Client: My target is an Ig-like V-type domain of the rabbit polymeric immunoglobulin receptor, which carries polymeric antibodies across epithelia.

The target sequence is: RSPPVLKGFPGGSVTIRCPYNPKRSDSHLQLYLWEGSQTRHLLVDSGEGLVQKDYTGRLALFEEPGNGTFSVVLNQLTAEDEGFYWCVSDDDESLTTSVKLQIV

My starting design, a 90-residue minibinder, is: MELVEKILKFSVEDIENEKKAYSKITDENGKEVARFYAKPGATPEEKAQNQKNLDSSMLELAKVLGGELLPSDDPRKYRILLPVDKKDAN

Backbone model:
């Protein structure tokens, strides 16, 4: 109901907070960037220890299992980071959340 | 709300290890509390940018957890005030 809009500034940072199930033994915590009508790009996958090349150096991830959320910090923002971001956990679309990042 | 100071450590070895996709930020007991996804900087400029990004990430961590980041004289140690640990409330 809420594709919240998150505003960032060039050179600044934002935090994207995502829901997840804290059953950690099988969890893959993922963030995707949506490319319009094309496929989404996987930016980070905690289970694989992978980060997309254009985001290396700019991402941090931390969990709040007590709140059932994980957070991804995106640093060093540019206008090219503007877009829709999707949180996914365990490849379960029922736990997805999206946010639109605007760079102002 | 009562805040408690904690010391978080960022390992220089983890940043410079290209075999890892991320570096760990750990508490005083060695528990991972965050991950920083960076390759080691090859130049002083890249190292400085990595430090800026790490500092920004720790500020965001403190903010999300309802705490504050304190000044530190060691770039690999972070002094952070966090709310007293409540079971599932934190």
């Amino acid at each position: 109901r809420s594709p919240p809009v998150l505003k960032g500034f060039p050179g600044g940072s934002v935090t994207i907070r995502c829901p997840y199930n804290p059953k950690r033994s099988d969890s893959h915590l993922q963030l995707y960037l949506w490319e319009g009508s094309q496929t989404r790009h996987l930016l980070v996958d905690s289970g694989e220890g992978l980060v997309q090349k254009d985001y290396t150096g700019r991402l941090a991830l931390f969990e709040e299992p007590g709140n059932g959320t994980f957070s991804v910090v995106l640093n060093q923002l540019t206008a090219e980071d503007e877009g829709f971001y999707w949180c996914v956990s365990d490849d379960d679309e029922s736990l997805t959340t999206s946010v639109k990042l605007q760079i102002v | 709300m009562e805040l408690v100071e904690k010391i978080l450590k960022f390992s220089v070895e983890d940043i410079e290890n290209e075999k890892k996709a991320y570096s760990k930020i750990t508490d005083e007991n060695g528990k991972e509390v965050a991950r920083f996804y960076a390759k080691p900087g090859a130049t002083p400029e890249e190292k400085a940018q990595n430090q800026k990004n790490l500092d920004s990430s720790m500020l965001e961590l403190a903010k999300v957890l309802g705490g504050e980041l304190l000044p530190s004289d060691d770039p690999r140690k972070y002094r952070i005030l966090l709310p007293v640990d409540k079971k599932d409330a934190n």

What is the site like?

Consultant: It covers the edge and face of a β-sheet. The binder's third strand pairs with the target backbone around G57 to L61, while its helix lies across target T15, R17, F62, V73 and N75. All structures and outcomes here are computed, so each verdict reflects a predicted interface and not a measured affinity.

Client: Round 1 makes the mutation L65K in the binder. What happens?

Consultant: Predicted binding is improved, and L65K becomes part of the baseline, the best design so far. This helix leucine rests against target E64, and lysine turns that contact into a salt bridge, probably a better match for an acidic neighbor. The strand pairing also extends, with a backbone hydrogen bond between binder V33 and target E63.

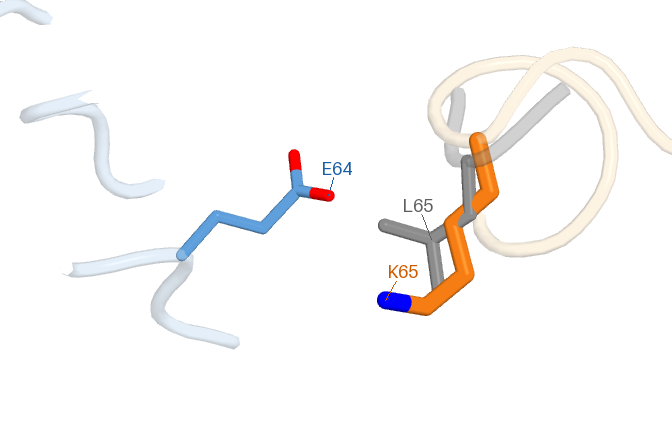
L65K beside target E64, with the old side chain in gray, the new one in orange and target residues in blue. Each close-up shows one of several predicted models, with close polar atoms joined by dashes; the description keeps to bonds found in a majority of the models.

Client: Round 2 tries L61Y on that baseline.

Consultant: It is expected to hurt. Leucine at this helix position lies against target F62, and tyrosine reaches target E64 as well. Around F62, binder S57 and M58 gain contact while V64 loses it. These changes don't clearly explain the setback. Leucine stays.

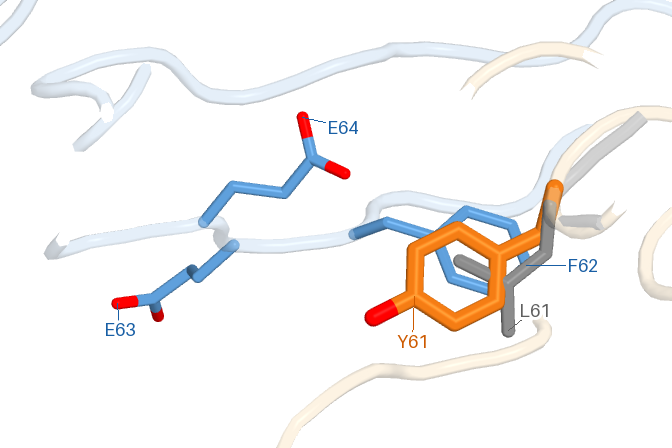
L61Y with target F62, E63 and E64.

Client: What about K39P in round 3?

Consultant: Predicted binding is essentially unchanged. The binder's loop lysine only grazes target T56. Proline sits more closely against it, apparently to little effect, and is not kept.

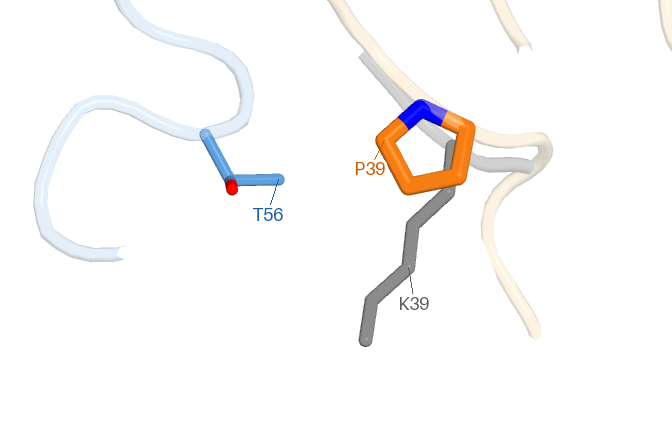
K39P next to target T56.

Client: Round 4 is R35I.

Consultant: That is predicted to impair binding severely, so it is dropped. This third-strand position keeps its backbone hydrogen bond to target L61, but the one between binder V33 and target E63 disappears. A β-branched side chain may disturb how the neighboring stretch of strand meets the target.

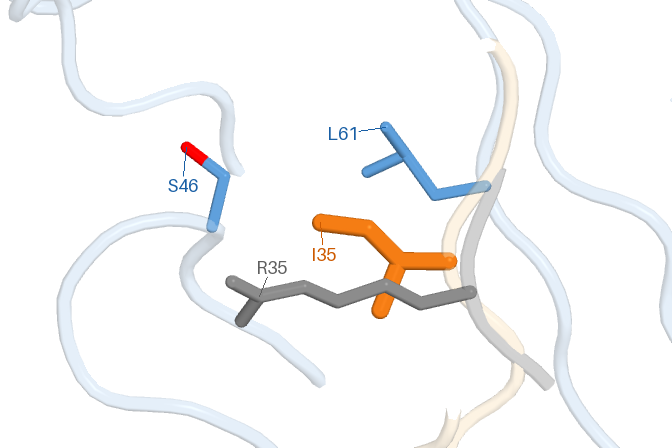
R35I with target S46 and L61.

Client: Round 5 combines F36Y+K39R+E60D+V64L.

Consultant: The set is computed to be highly unfavorable and is discarded. The binder shifts on the target. Its strand residue 36 trades target G57 for F62, and its R39 reaches target V51, K53 and T56. On the helix, D60 forms a salt bridge with target R17 in place of contacts with S13, T15 and V73, while L64 loses valine's packing against target T15, R17 and F62. Binder V33 also loses its backbone bond. No single mutation can be blamed.

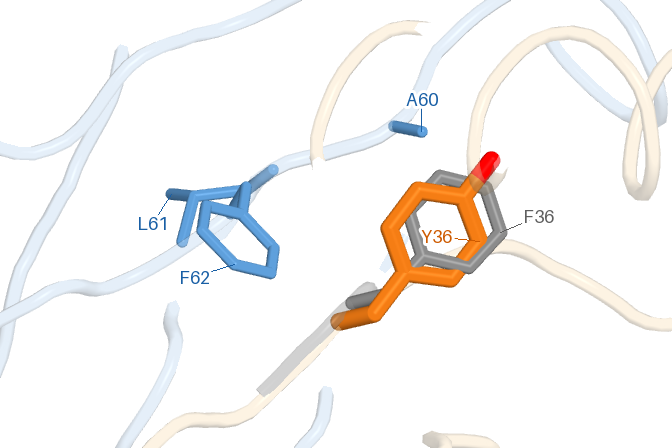
F36Y with target A60, L61 and F62, the old binder laid onto the new pose.

Client: And E60K alone, in round 6?

Consultant: Predicted binding is sharply reduced, so glutamate stays. Lysine still lies against target S13 and V73 but loses the hydrogen bond to T15, and binder V64 loses contact with target R17. The missing bond may matter, as may bringing a positive charge near that arginine.

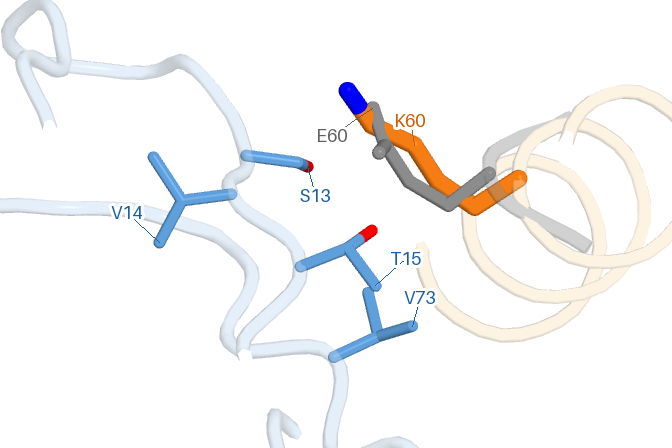
E60K with target S13, V14, T15 and V73.

Client: Round 7 tries S57N.

Consultant: It is expected to hurt badly and is not kept. Like the helix serine, asparagine hydrogen-bonds to target N75, and it also touches target A60. However, binder N53 loses its hold on target N75, and binder Q49 leaves target Q76. The larger side chain plausibly unseats this part of the helix.

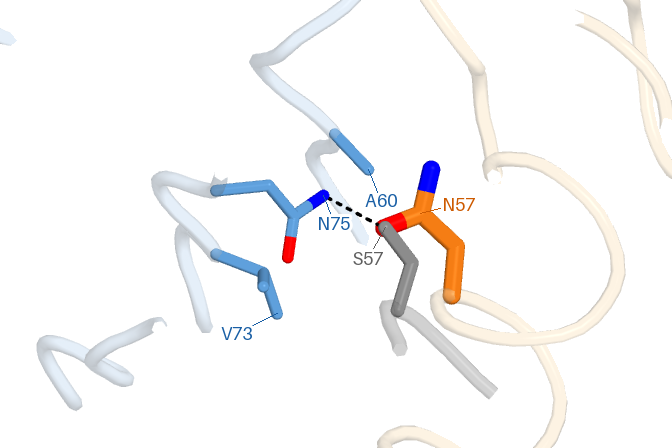
S57N among target A60, V73 and N75.

Client: How does K39R do by itself in round 8?

Consultant: It is computed to be about neutral, and the baseline stands. The binder residue gains a hydrogen bond from its backbone to target T56, but its positive charge sits near target K53. The two effects may cancel, or this loop position may simply matter little.

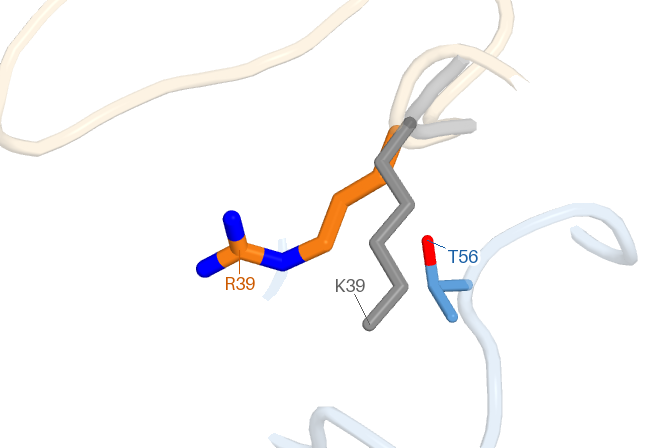
K39R beside target T56.

Client: Round 9 brings A34Y+F36N+E60L+V64K.

Consultant: Together they are predicted to impair binding greatly, and none is kept. In the baseline, binder A34 and F36 cover target F62, G57 and A60, while binder E60 and V64 cover the patch around target T15. The variant has no reliably predicted placement, so its contacts can't be described or the cause assigned.

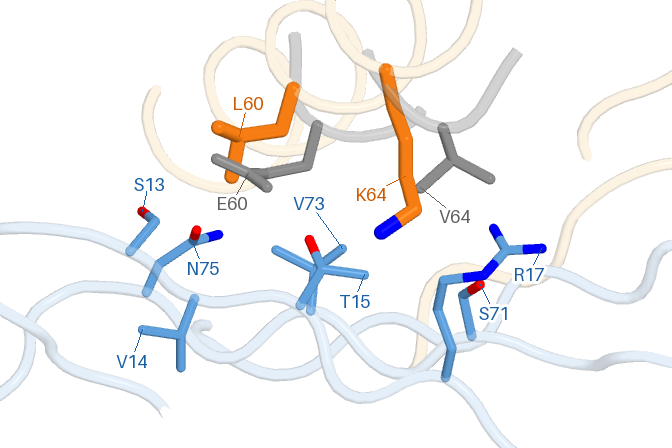
V64K and E60L with target residues including S13, T15, R17 and V73.

Client: Round 10 is K19G+K39L+Q49M+L61K.

Consultant: Predicted binding is much reduced, leaving the baseline as it is. Binder K61 gains a salt bridge to target E64 and a hydrogen bond to S71, but approaches the like charge of target R17. Binder L39 and M49 both meet target T56, and binder G19 makes no lasting contact. The binder shifts so that its R35 pairs with target E63 instead of L61. That altered strand register may be the cost, though its source isn't isolated.

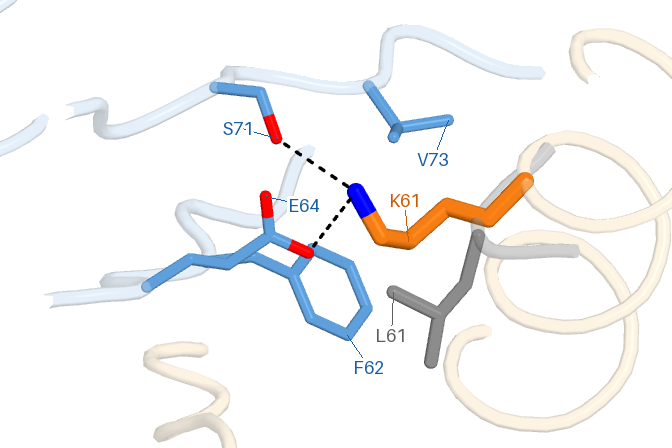
L61K with target F62, E64, S71 and V73.

Client: Round 11 is A34G+E60Q+L61Y+P83I.

Consultant: This combination is expected to help, and all four mutations join the baseline. Binder Q60 keeps the hydrogen bond to target T15 and the packing against S13 and V73, now without a charge. Binder G34 largely withdraws from target F62 and binder V64 leaves it, while binder I25, S57 and M58 join Y61 around that ring. Binder I83 has no consistent target contact.

Since L61Y alone is predicted to hurt, context seems to matter. Glycine might make room for the repacking, but no one mutation can take the credit.

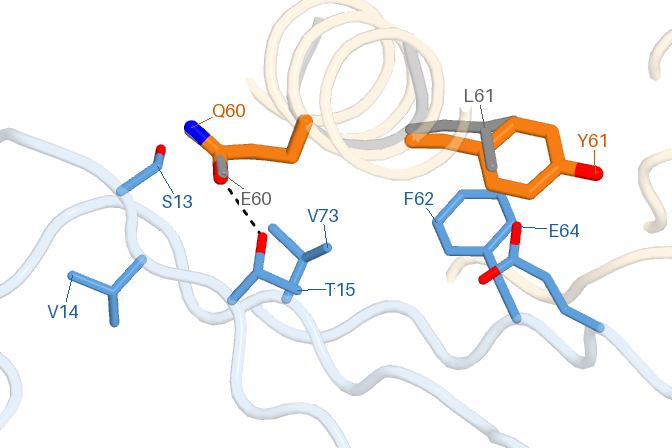
E60Q and L61Y with target residues including S13, T15, F62 and V73.

Client: What does Y37R do in round 12?

Consultant: It is computed to be strongly unfavorable, so tyrosine stays. From the binder's third strand, the ring nestles against target V44, G49, L50 and L59. Arginine preserves the backbone bonds to target G57 and L59 but loses that packing. A flexible, charged side chain probably suits this nonpolar patch poorly.

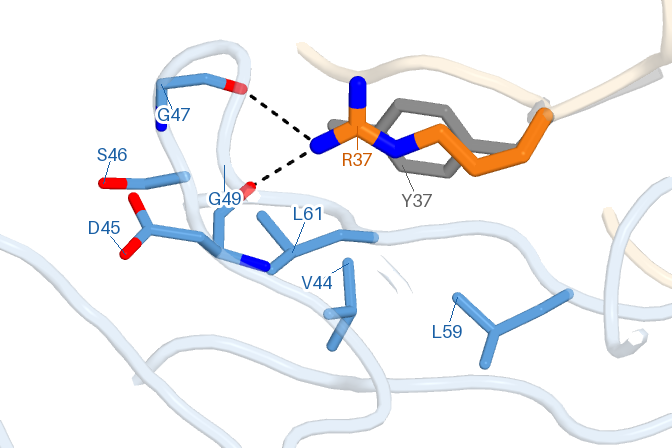
Y37R with target residues including V44, G49 and L59.

Client: Round 13 combines K31M+Y37H+N50A+Y61H.

Consultant: Predicted binding is reduced, and the set is dropped. Binder H37 retains tyrosine's packing partners and backbone bonds, and binder H61 touches target E64 as well as F62. Binder M31 loses a faint contact with target P65, while binder residue 50 still just brushes target G57. With so much preserved, the contacts don't explain the decline.

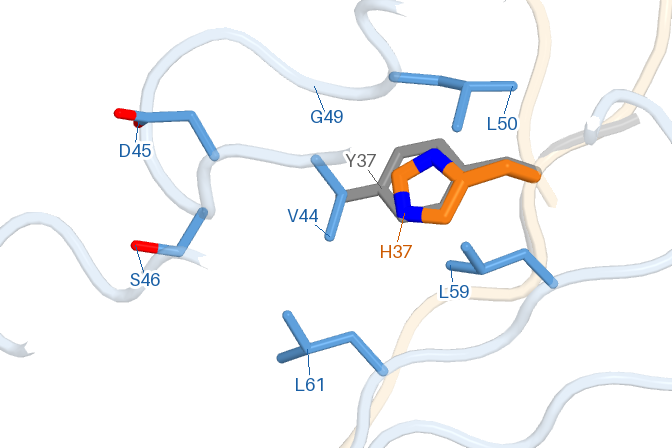
Y37H with target residues including V44, G49, L50 and L59.

Client: And Y37P+A38R+N50Y+Y61F in round 14?

Consultant: These are predicted to impair binding and are not carried forward. Proline at binder position 37 loses the ring's packing and the backbone bond to target L59, consistent with its lack of an amide hydrogen. Binder Y50 settles against target G57, binder F61 meets target F62 and E64, and binder R38 stays peripheral. The added contacts may cushion the loss, but the effects can't be separated.

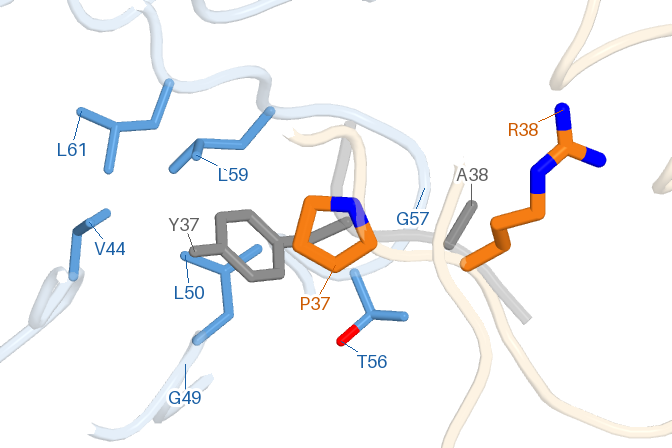
Y37P and A38R with target residues including V44, T56, G57 and L59.

Client: Round 15 tries Y37V alone.

Consultant: Predicted binding is greatly reduced, and the baseline holds. Valine keeps the backbone bonds but touches target V51 instead of V44, G49, L50 and L59. Being hydrophobic seems insufficient here, probably because valine lacks a ring's reach and flat surface.

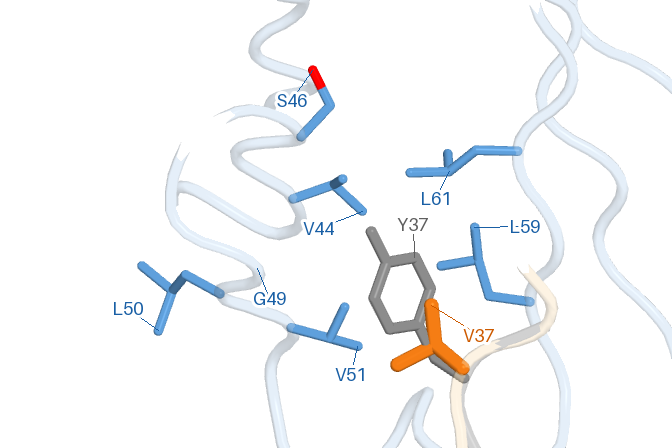
Y37V with target residues including V44, L50, V51 and L59.

Client: Round 16 is I25K+K31H+F36V+Y61F.

Consultant: The group is expected to hurt considerably and is set aside. Binder K25 and F61 still contact target F62. Binder V36 keeps target A60 but loses G57, and binder H31 no longer brushes target P65. A charge beside the F62 ring and thinner packing from the strand are both plausible causes, neither tested alone.

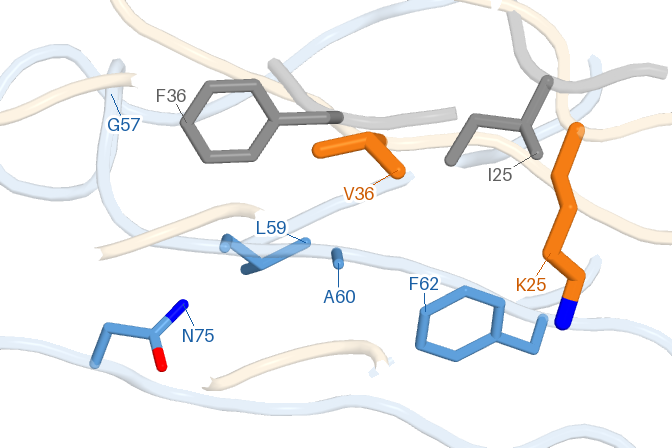
F36V and I25K with target residues including G57, A60 and F62.

Client: What about S57E in round 17?

Consultant: It is computed to be very unfavorable, so serine stays. Glutamate keeps the hydrogen bond to target N75 and adds others to the backbone of target L59 and A60. Yet it leaves target F62, and binder Q49 and N53 lose packing around target N75 and Q76. As with asparagine, a larger residue seems to gain contacts at its neighbors' expense.

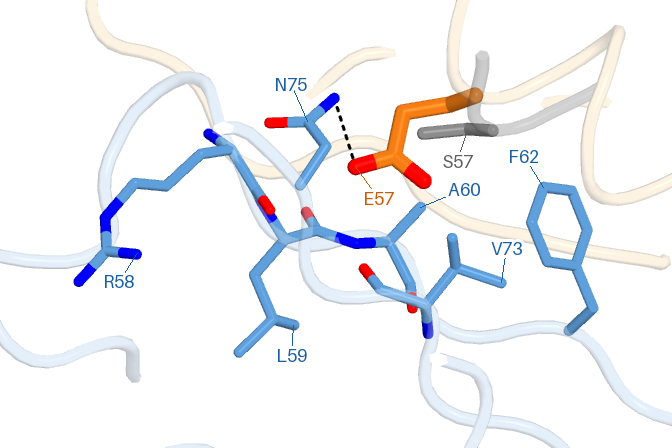
S57E with target residues including L59, A60, V73 and N75.

Client: Round 18 combines K31G+F36W+Y37K+Y61Q.

Consultant: They are predicted to impair binding severely, and none is kept. The set replaces the three binder rings that cover target A60, L59 and F62, along with a loop lysine near target P65. The resulting complex is too uncertain to read contacts from. Lost ring packing at binder position 37 would fit the earlier rounds, but remains a guess.

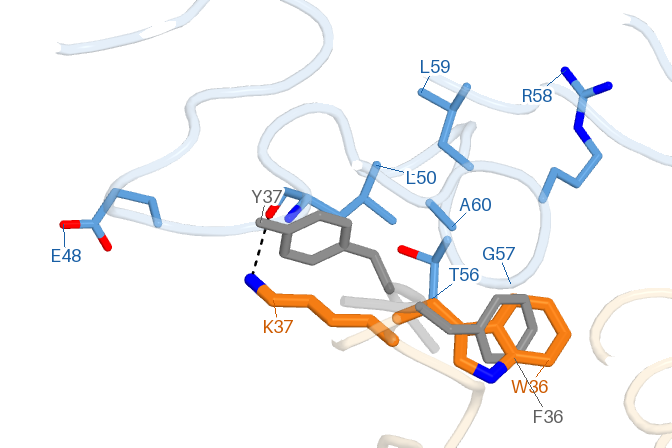
Y37K and F36W with target residues including L50, G57, L59 and A60.

Client: Round 19 tries S56E.

Consultant: Predicted binding is about the same, and the mutation is not adopted. The helix serine skims target S13 and N75. Glutamate lies more fully against both, with no evident benefit.

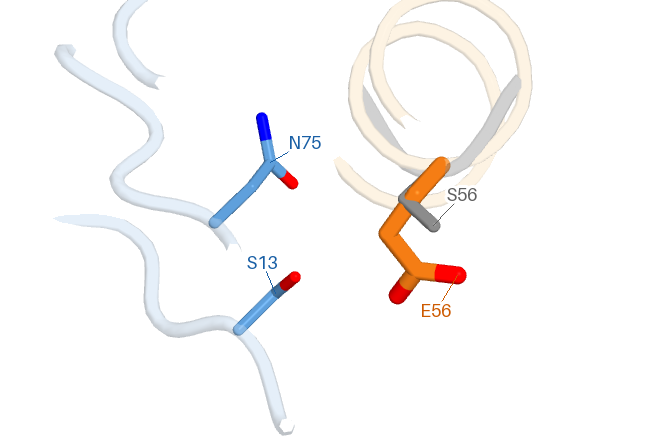
S56E with target S13 and N75.

Client: Which design is best overall?

Consultant: The baseline from round 11, carrying A34G+E60Q+L61Y+L65K+P83I. Its predicted binding is greatly improved over the start, and its interface is modelled with confidence.

Its sequence is: MELVEKILKFSVEDIENEKKAYSKITDENGKEVGRFYAKPGATPEEKAQNQKNLDSSMLQYAKVKGGELLPSDDPRKYRILLIVDKKDAN

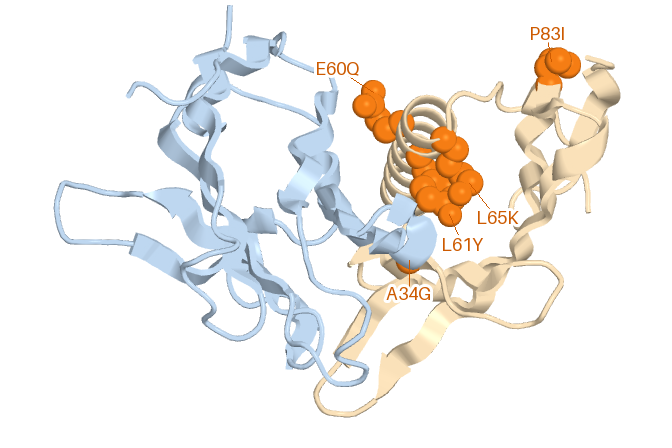
The final complex, with the target pale blue, the binder pale orange and side chains that differ from the start as orange spheres.

Client: So what does this target want from a binder?

Consultant: The predictions favor a strand paired in register with target G57 to E63 through binder V33, R35 and Y37. Binder position 37 does best with an aromatic ring on the nonpolar patch around target V44 and L59, while binder F36 covers target G57 and A60.

On the binder's helix, they favor a small serine at 57 beside target N75, glutamine or glutamate at 60 to hydrogen-bond with target T15, and lysine at 65 opposite target E64. Binder I25, M58 and Y61 surround target F62, though that tyrosine is favored only alongside its companion mutations.

The predictions argue against charged or short side chains at binder position 37, isoleucine at 35, larger residues at 57 and lysine at 60. Extra contacts at binder positions 39 and 56 appear to bring little.